Interviewer: What is the target, and where does the binder sit?

Designer: It is a bacterial DUF1801 domain-containing protein. The binder, a nanobody, is modelled against a patch of helices, strands and loops. Every structure and binding effect here is computed, not measured.

Interviewer: The target sequence is: METFLVKLSEEEKDIINTMRKIILETDLKVKERVGDIMSSKNCFLYEEDGVFKYGLAKTKNHFTFHSMVMYANPPVHKFIVENSKSLKIQKGCINFNTSNEFPLELFKEFLTISAKTDFTPVINHYKTKK

The starting nanobody is: QVQLQESGGGLVQAGGSLRLSCAASGSSLDGYDVGWYRQAPGKLRELVAAIDFFGLTKYADSVKGRFTISRDNAKNTVYLQMNSLKAEDTAVYYCNAENPWDPDEGDYWGQGTQVTVSS

Predicted structure:
Amino acid sequence: METFLVKLSEEEKDIINTMRKIILETDLKVKERVGDIMSSKNCFLYEEDGVFKYGLAKTKNHFTFHSMVMYANPPVHKFIVENSKSLKIQKGCINFNTSNEFPLELFKEFLTISAKTDFTPVINHYKTKK
Amino acid sequence: QVQLQESGGGLVQAGGSLRLSCAASGSSLDGYDVGWYRQAPGKLRELVAAIDFFGLTKYADSVKGRFTISRDNAKNTVYLQMNSLKAEDTAVYYCNAENPWDPDEGDYWGQGTQVTVSS
């Protein structure tokens, strides 16, 4: 199954692939797979113990980074809001166009903080729910 | 597209109780943060209670200990139990749903339900 990468420019592919690498190198507890995030098809999903943690998706006009860590942890959300100049941020997601909006150094710092954040409460929520 | 319909408002004596319901249609509320807001004549709309995706709740100071928000995702409904009502609780109460996973999706609001607390 194709991912959204096949439709991207070489610069955009490089940026997204670098973000994928940062996620996997920074958060050693996640596993990448291809799947759907809500209405976004063929995205990159990152799961800890089978529970959704992060996602990289593309909408028609923007890229989206999804974070259950940010959603569940207000200090993580506050960090990215306060250090962003152009990101469009909701409680659980960050929309961006290409590299100019989401500097990779900021993304790496955000992932470093996210990987250090205890994800067990989210895991327990989903394990006890079903 | 989410459509929200409030119900359960009405006239009640001070010290009494009401339960408001916010029923959603069109889409599941399972991914949404839901809040109850109120607006009294001549005042700004204010948050009363919110319940997030995980069921974590927060309340305005003026209603803590008296109001309880809850969600039943199987019924696609959010409730506001209002106890020990006071005259200052008189307002139109609105249900709001927000998608925390999409900054481009706007909020959804119901049309409101009147709560009137008489002495």

Numbering each chain sequentially, without an antibody scheme, I begin in the binder's CDR3, where Asp102 grazes target Gln90, Cys93 and Asn95. Would Asp102Glu hurt binding?

Designer: Yes, it's predicted to hurt, so the starting design remains the current lead. The variant has no reliable pose. Since the charge is unchanged, the extra length may be the problem.

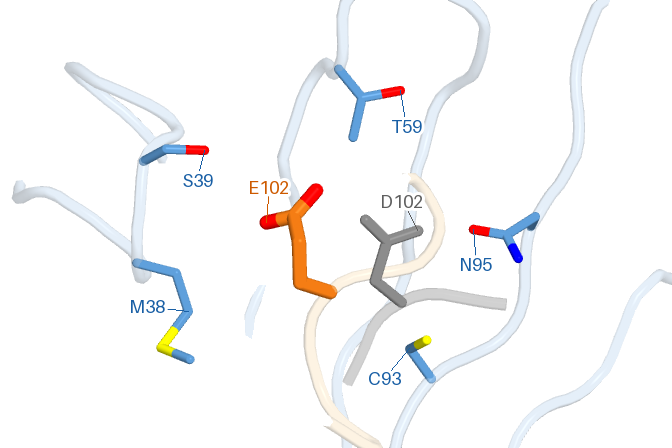
Asp102Glu near target Met38, Cys93 and Asn95, with the old side chain gray, the new one orange and target residues blue. These views use one predicted model apiece and draw its polar contacts as dashes; the text goes by what most predictions agree on, which may be fewer bonds.

Interviewer: Binder Asp52, in CDR2, forms a salt bridge with target Lys91, while Asn99, in CDR3, brushes target Gln90. If I introduce Asp52Asn and Asn99Ser, does binding go down?

Designer: Yes, predicted binding drops sharply, and neither is kept. The pose is uncertain, but neutral asparagine cannot form that salt bridge. That is a plausible cause, though Asn99Ser could contribute.

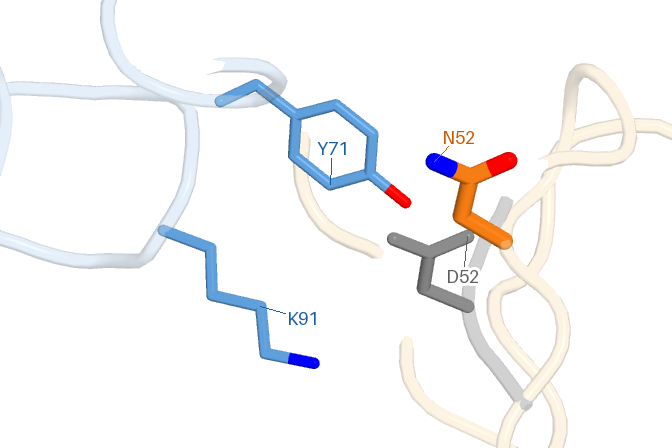
Asp52Asn beside target Tyr71 and Lys91.

Interviewer: In CDR1, Asp33 pairs with target Lys91 and both packs against and hydrogen-bonds to target Tyr71. In CDR3, Pro100 touches both and shares a backbone hydrogen bond with target Gly92. Do Asp33Ser and Pro100Lys reduce affinity?

Designer: Yes, predicted affinity falls steeply, so the lead stands. No dependable pose emerges. Removing a negative charge and adding a positive one beside target Lys91 could each be costly.

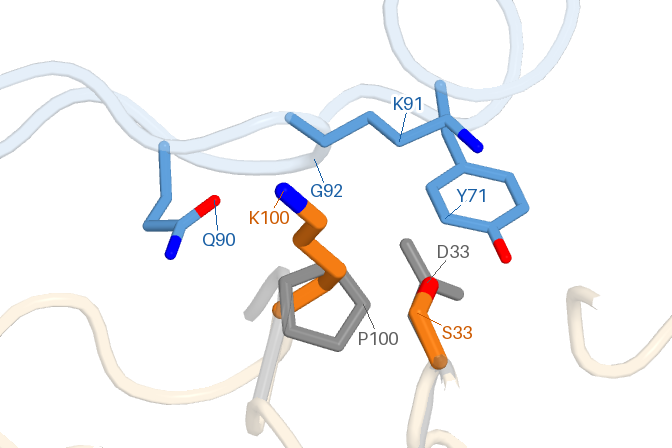
Asp33Ser and Pro100Lys, laid onto the earlier design's pose, near target Tyr71, Lys91 and Gly92.

Interviewer: Phe53, in CDR2, contacts target Met68, Tyr71 and Tyr126. Trp101, in CDR3, contacts target Met38, Met68, Tyr71 and Gly92. After Phe53Ile and Trp101Met, how does the variant compare?

Designer: It is predicted to bind comparably and isn't adopted. Isoleucine retains only target Tyr71, including an existing backbone hydrogen bond, while methionine trades target Tyr71 for His66. Both remain hydrophobic, which may explain the tolerance, although their effects could cancel.

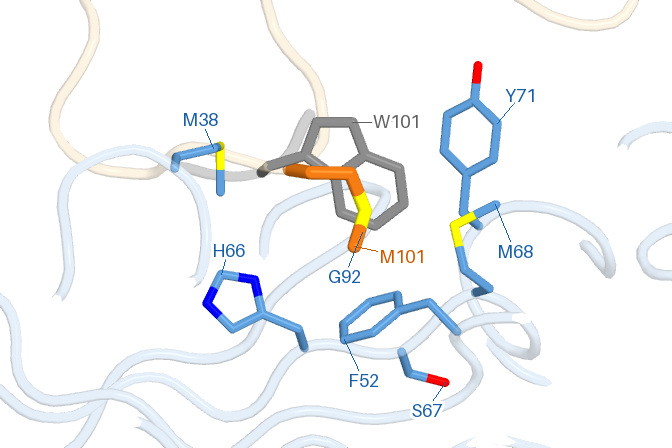
Trp101Met among target Met38, His66, Met68, Tyr71 and Gly92.

Interviewer: Would Asp52Thr alone hurt, replacing that partner of target Lys91?

Designer: Yes, it's predicted to hurt badly, and it is dropped. The variant can't be placed reliably, but this isolates binder position 52. Both neutral replacements appear in large losses, suggesting that the charge matters.

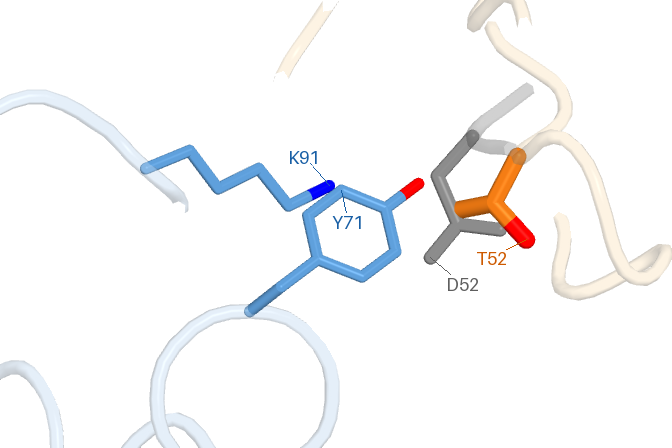
Asp52Thr beside target Tyr71 and Lys91.

Interviewer: If I introduce Trp101Phe, where tryptophan lies against target Met38, Met68, Tyr71 and Gly92, does binding go down?

Designer: Yes, it drops in the prediction, so tryptophan stays. Without a trustworthy pose, I can only infer that a smaller rigid ring fits poorly where flexible methionine might adapt.

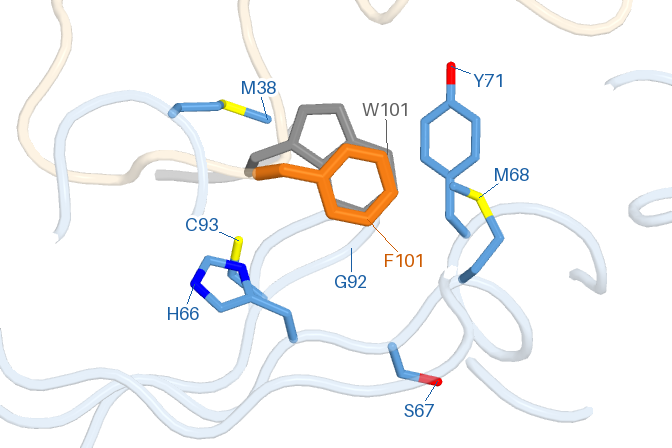
Trp101Phe among target Met38, Met68, Tyr71 and Gly92.

Interviewer: Does Trp101Phe reduce affinity when paired with Asn99Leu, at the position brushing target Gln90?

Designer: Yes, computed affinity is below the current lead's, and the pose is again unresolved. Leucine apparently offers no rescue, so neither carries forward.

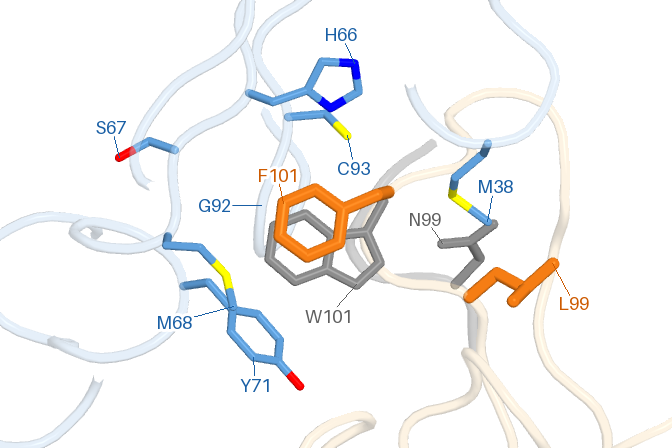
Asn99Leu and Trp101Phe with target Met38, Met68, Tyr71 and Gly92.

Interviewer: Pro103, in CDR3, rests against target Lys88, Ile89, Gln90, Cys93 and Asn95. How does Pro103Ala fare together with Phe53Ile, which replaces the ring touching target Met68, Tyr71 and Tyr126?

Designer: That variant is predicted to bind better and becomes the current lead. Binder Ala103 makes a backbone hydrogen bond to target Gln90, and binder Ile53 keeps its packing and backbone bond with target Tyr71. Removing proline frees a backbone NH and may relax the loop, but neither mutation can take sole credit.

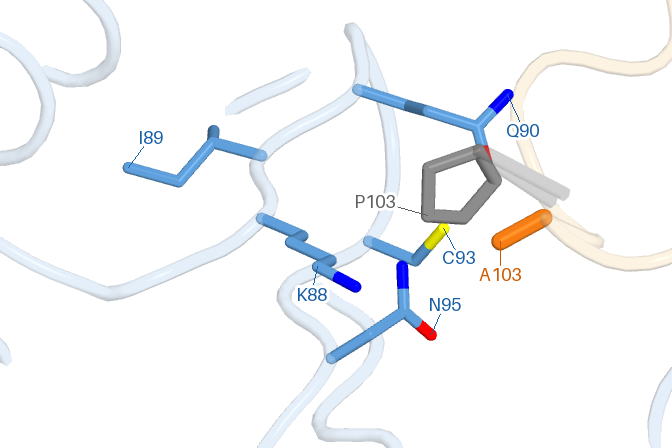
Pro103Ala near target Lys88, Ile89, Gln90, Cys93 and Asn95.

Interviewer: Would Ala103Asn hurt, given that backbone bond to target Gln90?

Designer: No, the prediction shows no real effect, so alanine stays. Asparagine keeps the bond, adds one to target Lys88's backbone, and touches target Lys88, Gln90 and Asn95. Stripping water from its amide may offset those gains.

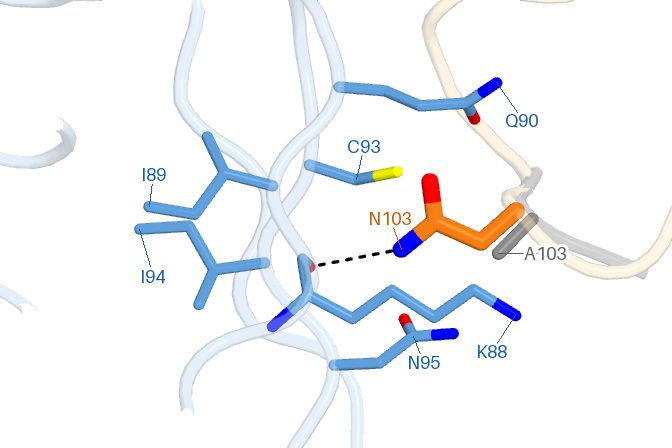
Ala103Asn near target Lys88, Gln90 and Asn95.

Interviewer: Phe54, in CDR2, nestles among the target's helical residues Met68, Tyr71, Ala72, Val122, His125 and Tyr126. If I introduce Phe54Leu, does binding go down?

Designer: No, predicted binding goes up, making this the current lead. Leucine keeps those neighbours and adds a backbone hydrogen bond to target His125. Elsewhere, binder Tyr32 reaches target Met38, and binder Trp101 reaches target Phe52. A smaller hydrophobic side chain may let the loop settle better.

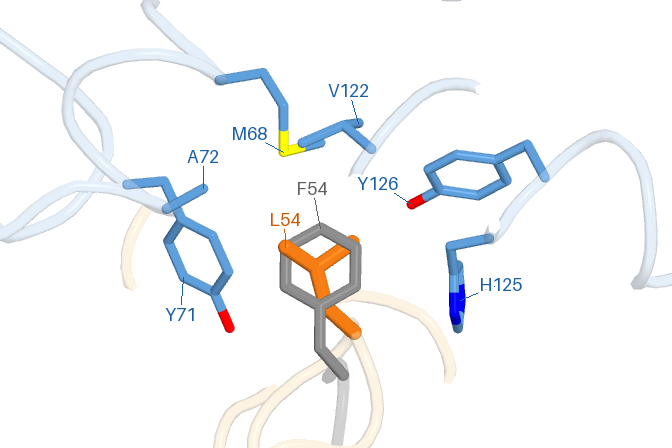
Phe54Leu among target Met68, Tyr71, Ala72, Val122, His125 and Tyr126.

Interviewer: Gly31, in CDR1, only skims target Met38, as binder Asp102 does target Gln90 and Cys93. Do Gly31Phe and Asp102Ser reduce affinity?

Designer: No, modelled affinity increases, and both join the current lead. The contacts don't explain why. Phenylalanine finds no consistent partner, serine remains peripheral, and the contacts just gained by binder Tyr32 and Trp101 disappear.

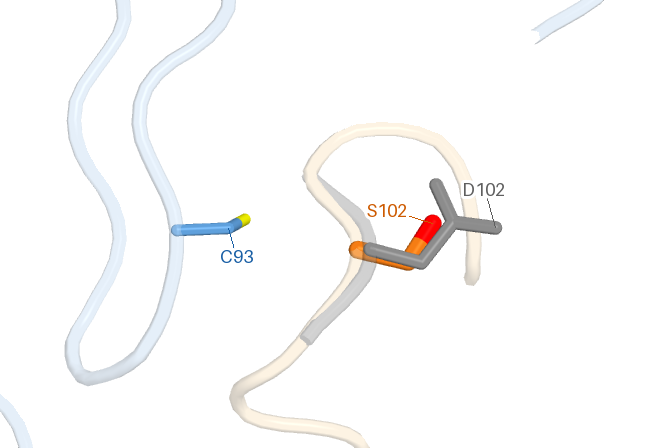
Asp102Ser beside target Cys93.

Interviewer: Binder Ile53 now touches target Met68 and Tyr71, and binder Pro100 touches target Tyr71 and Lys91. After Ile53Asn and Pro100Asp, how does binding compare?

Designer: It is predicted to be far worse, so the lead holds. Asparagine gains hydrogen bonds to target Tyr71 and His125 but leaves Met68, while aspartate retains proline's contacts. Burying polar groups, losing proline's rigidity, or both may be responsible.

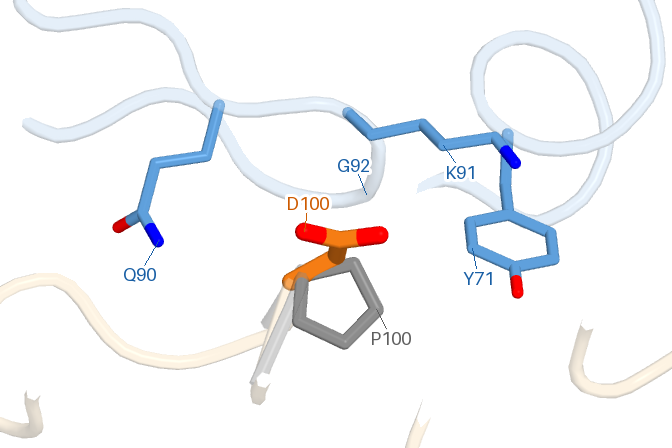
Pro100Asp near target Tyr71, Gln90, Lys91 and Gly92.

Interviewer: Would Pro100Ala with Ser102Asp hurt? That changes the same proline and restores aspartate where serine grazes target Gln90 and Cys93.

Designer: Yes, it's predicted to hurt, and both are discarded. Alanine keeps the backbone bond to target Gly92 but loses target Lys91, while aspartate stays peripheral. Lost packing could matter, as could undoing half of an earlier favorable pair.

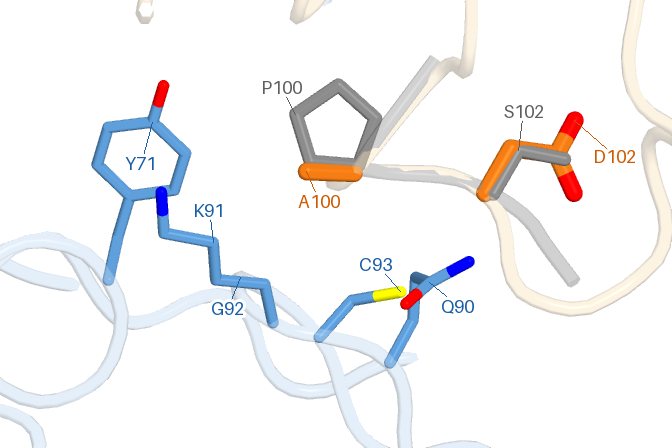
Pro100Ala and Ser102Asp near target Tyr71, Lys91, Gly92 and Cys93.

Interviewer: Asp104, in CDR3, has no stable contact in the current lead. If I combine Asp104Glu with Pro100Thr, next to target Tyr71 and Lys91, does binding go down?

Designer: Yes, it's expected to drop, leaving the lead unchanged. Glutamate gains a hydrogen bond to target Thr59, but the new threonine loses contact with target Tyr71, which may outweigh it.

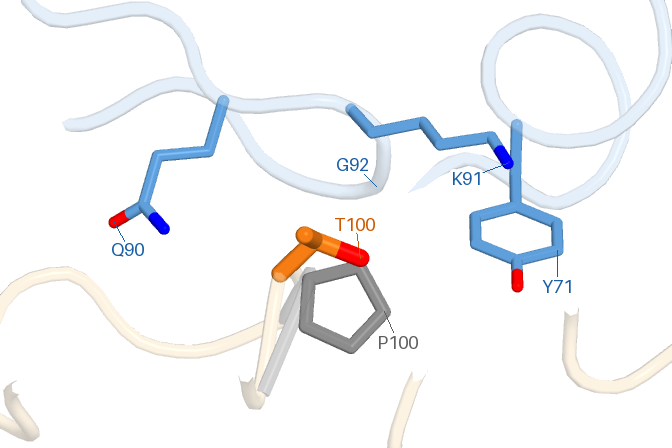
Pro100Thr near target Tyr71, Gln90, Lys91 and Gly92.

Interviewer: Binder Trp101 now covers target Met38, Ser67, Met68, Tyr71 and Gly92, beside that proline. Do Pro100Ser and Trp101Asn reduce affinity?

Designer: Yes, predicted affinity decreases, so neither is kept. Serine loses target Tyr71, and asparagine touches only target Gly92. These small polar residues probably leave the hydrophobic patch poorly covered.

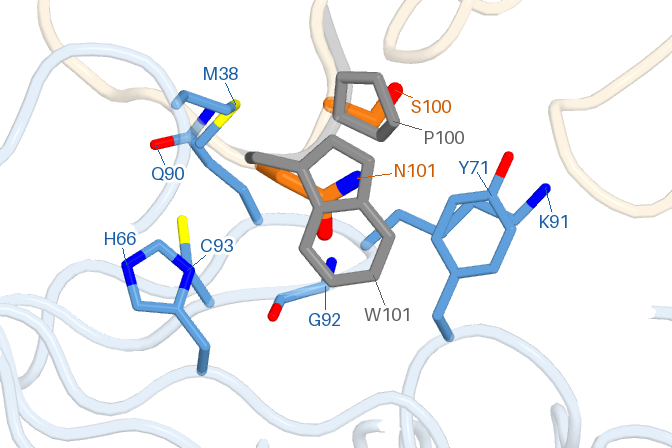
Pro100Ser and Trp101Asn near target Met38, Tyr71, Lys91 and Gly92.

Interviewer: Following Ile53Val and Pro100Thr, which replace two residues resting on target Tyr71, how does the variant compare?

Designer: It is predicted to bind far worse than the current lead and is set aside. Valine loses target Met68, and threonine again loses target Tyr71. The loss exceeds that of the other Pro100Thr variant, hinting that isoleucine's extra carbon matters, though neither mutation is isolated.

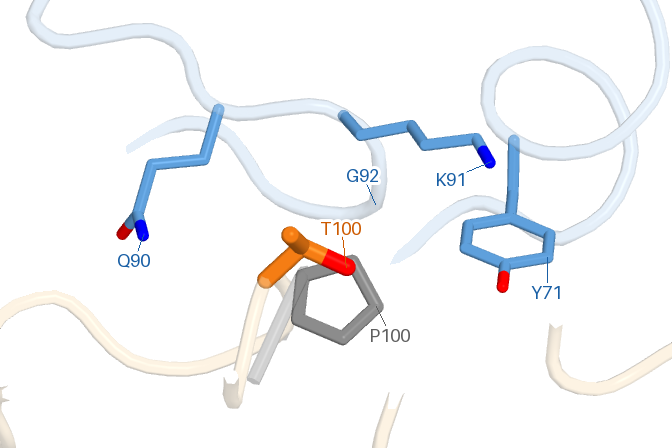
Pro100Thr beside target Tyr71, Lys91 and Gly92.

Interviewer: Would Asp33Met hurt, where aspartate bonds to target Tyr71 and Lys91?

Designer: Yes, it's predicted to hurt greatly, so aspartate stays. Methionine still leans on target Tyr71 but makes neither the hydrogen bond nor the salt bridge. Binder Asp52 picks up a bond to that tyrosine, apparently too little to compensate.

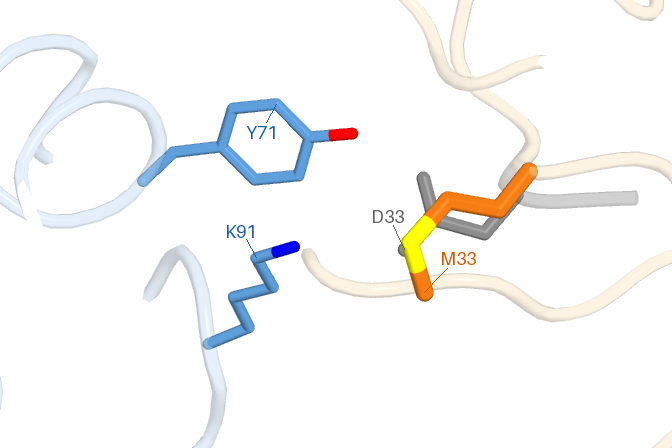
Asp33Met beside target Tyr71 and Lys91.

Interviewer: Which design comes out best overall?

Designer: The one carrying Gly31Phe, Phe53Ile, Phe54Leu, Asp102Ser and Pro103Ala. It is predicted to bind far better than the start, with a confidently modelled interface.

Its sequence is: QVQLQESGGGLVQAGGSLRLSCAASGSSLDFYDVGWYRQAPGKLRELVAAIDILGLTKYADSVKGRFTISRDNAKNTVYLQMNSLKAEDTAVYYCNAENPWSADEGDYWGQGTQVTVSS

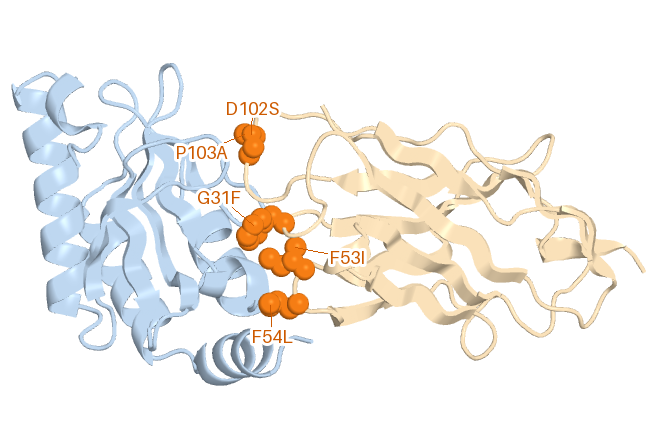
The final complex, with the target pale blue, the binder pale orange and side chains that differ from the start as orange spheres.

Interviewer: So what does this target want from a binder?

Designer: The predictions favor aspartates at binder positions 33 and 52, both pairing with target Lys91. Nearby, they favor well-fitted hydrophobic side chains: binder Ile53 against target Met68 and Tyr71, binder Leu54 against target Ala72, Val122, His125 and Tyr126, and binder Trp101 across target Met38, Met68 and Tyr71.

They also favor binder Pro100, resting on target Tyr71 and Lys91 and backbone-bonded to target Gly92. Every variant replacing it fares worse, though each carries a second mutation. At the edge, serine suits binder position 102, and alanine or asparagine suits 103.

They argue against neutralizing either key aspartate, putting glutamate at 102 or phenylalanine at 101, and, less certainly, using small or polar residues at 53 and 101. Extra hydrogen bonds alone don't ensure better predicted binding.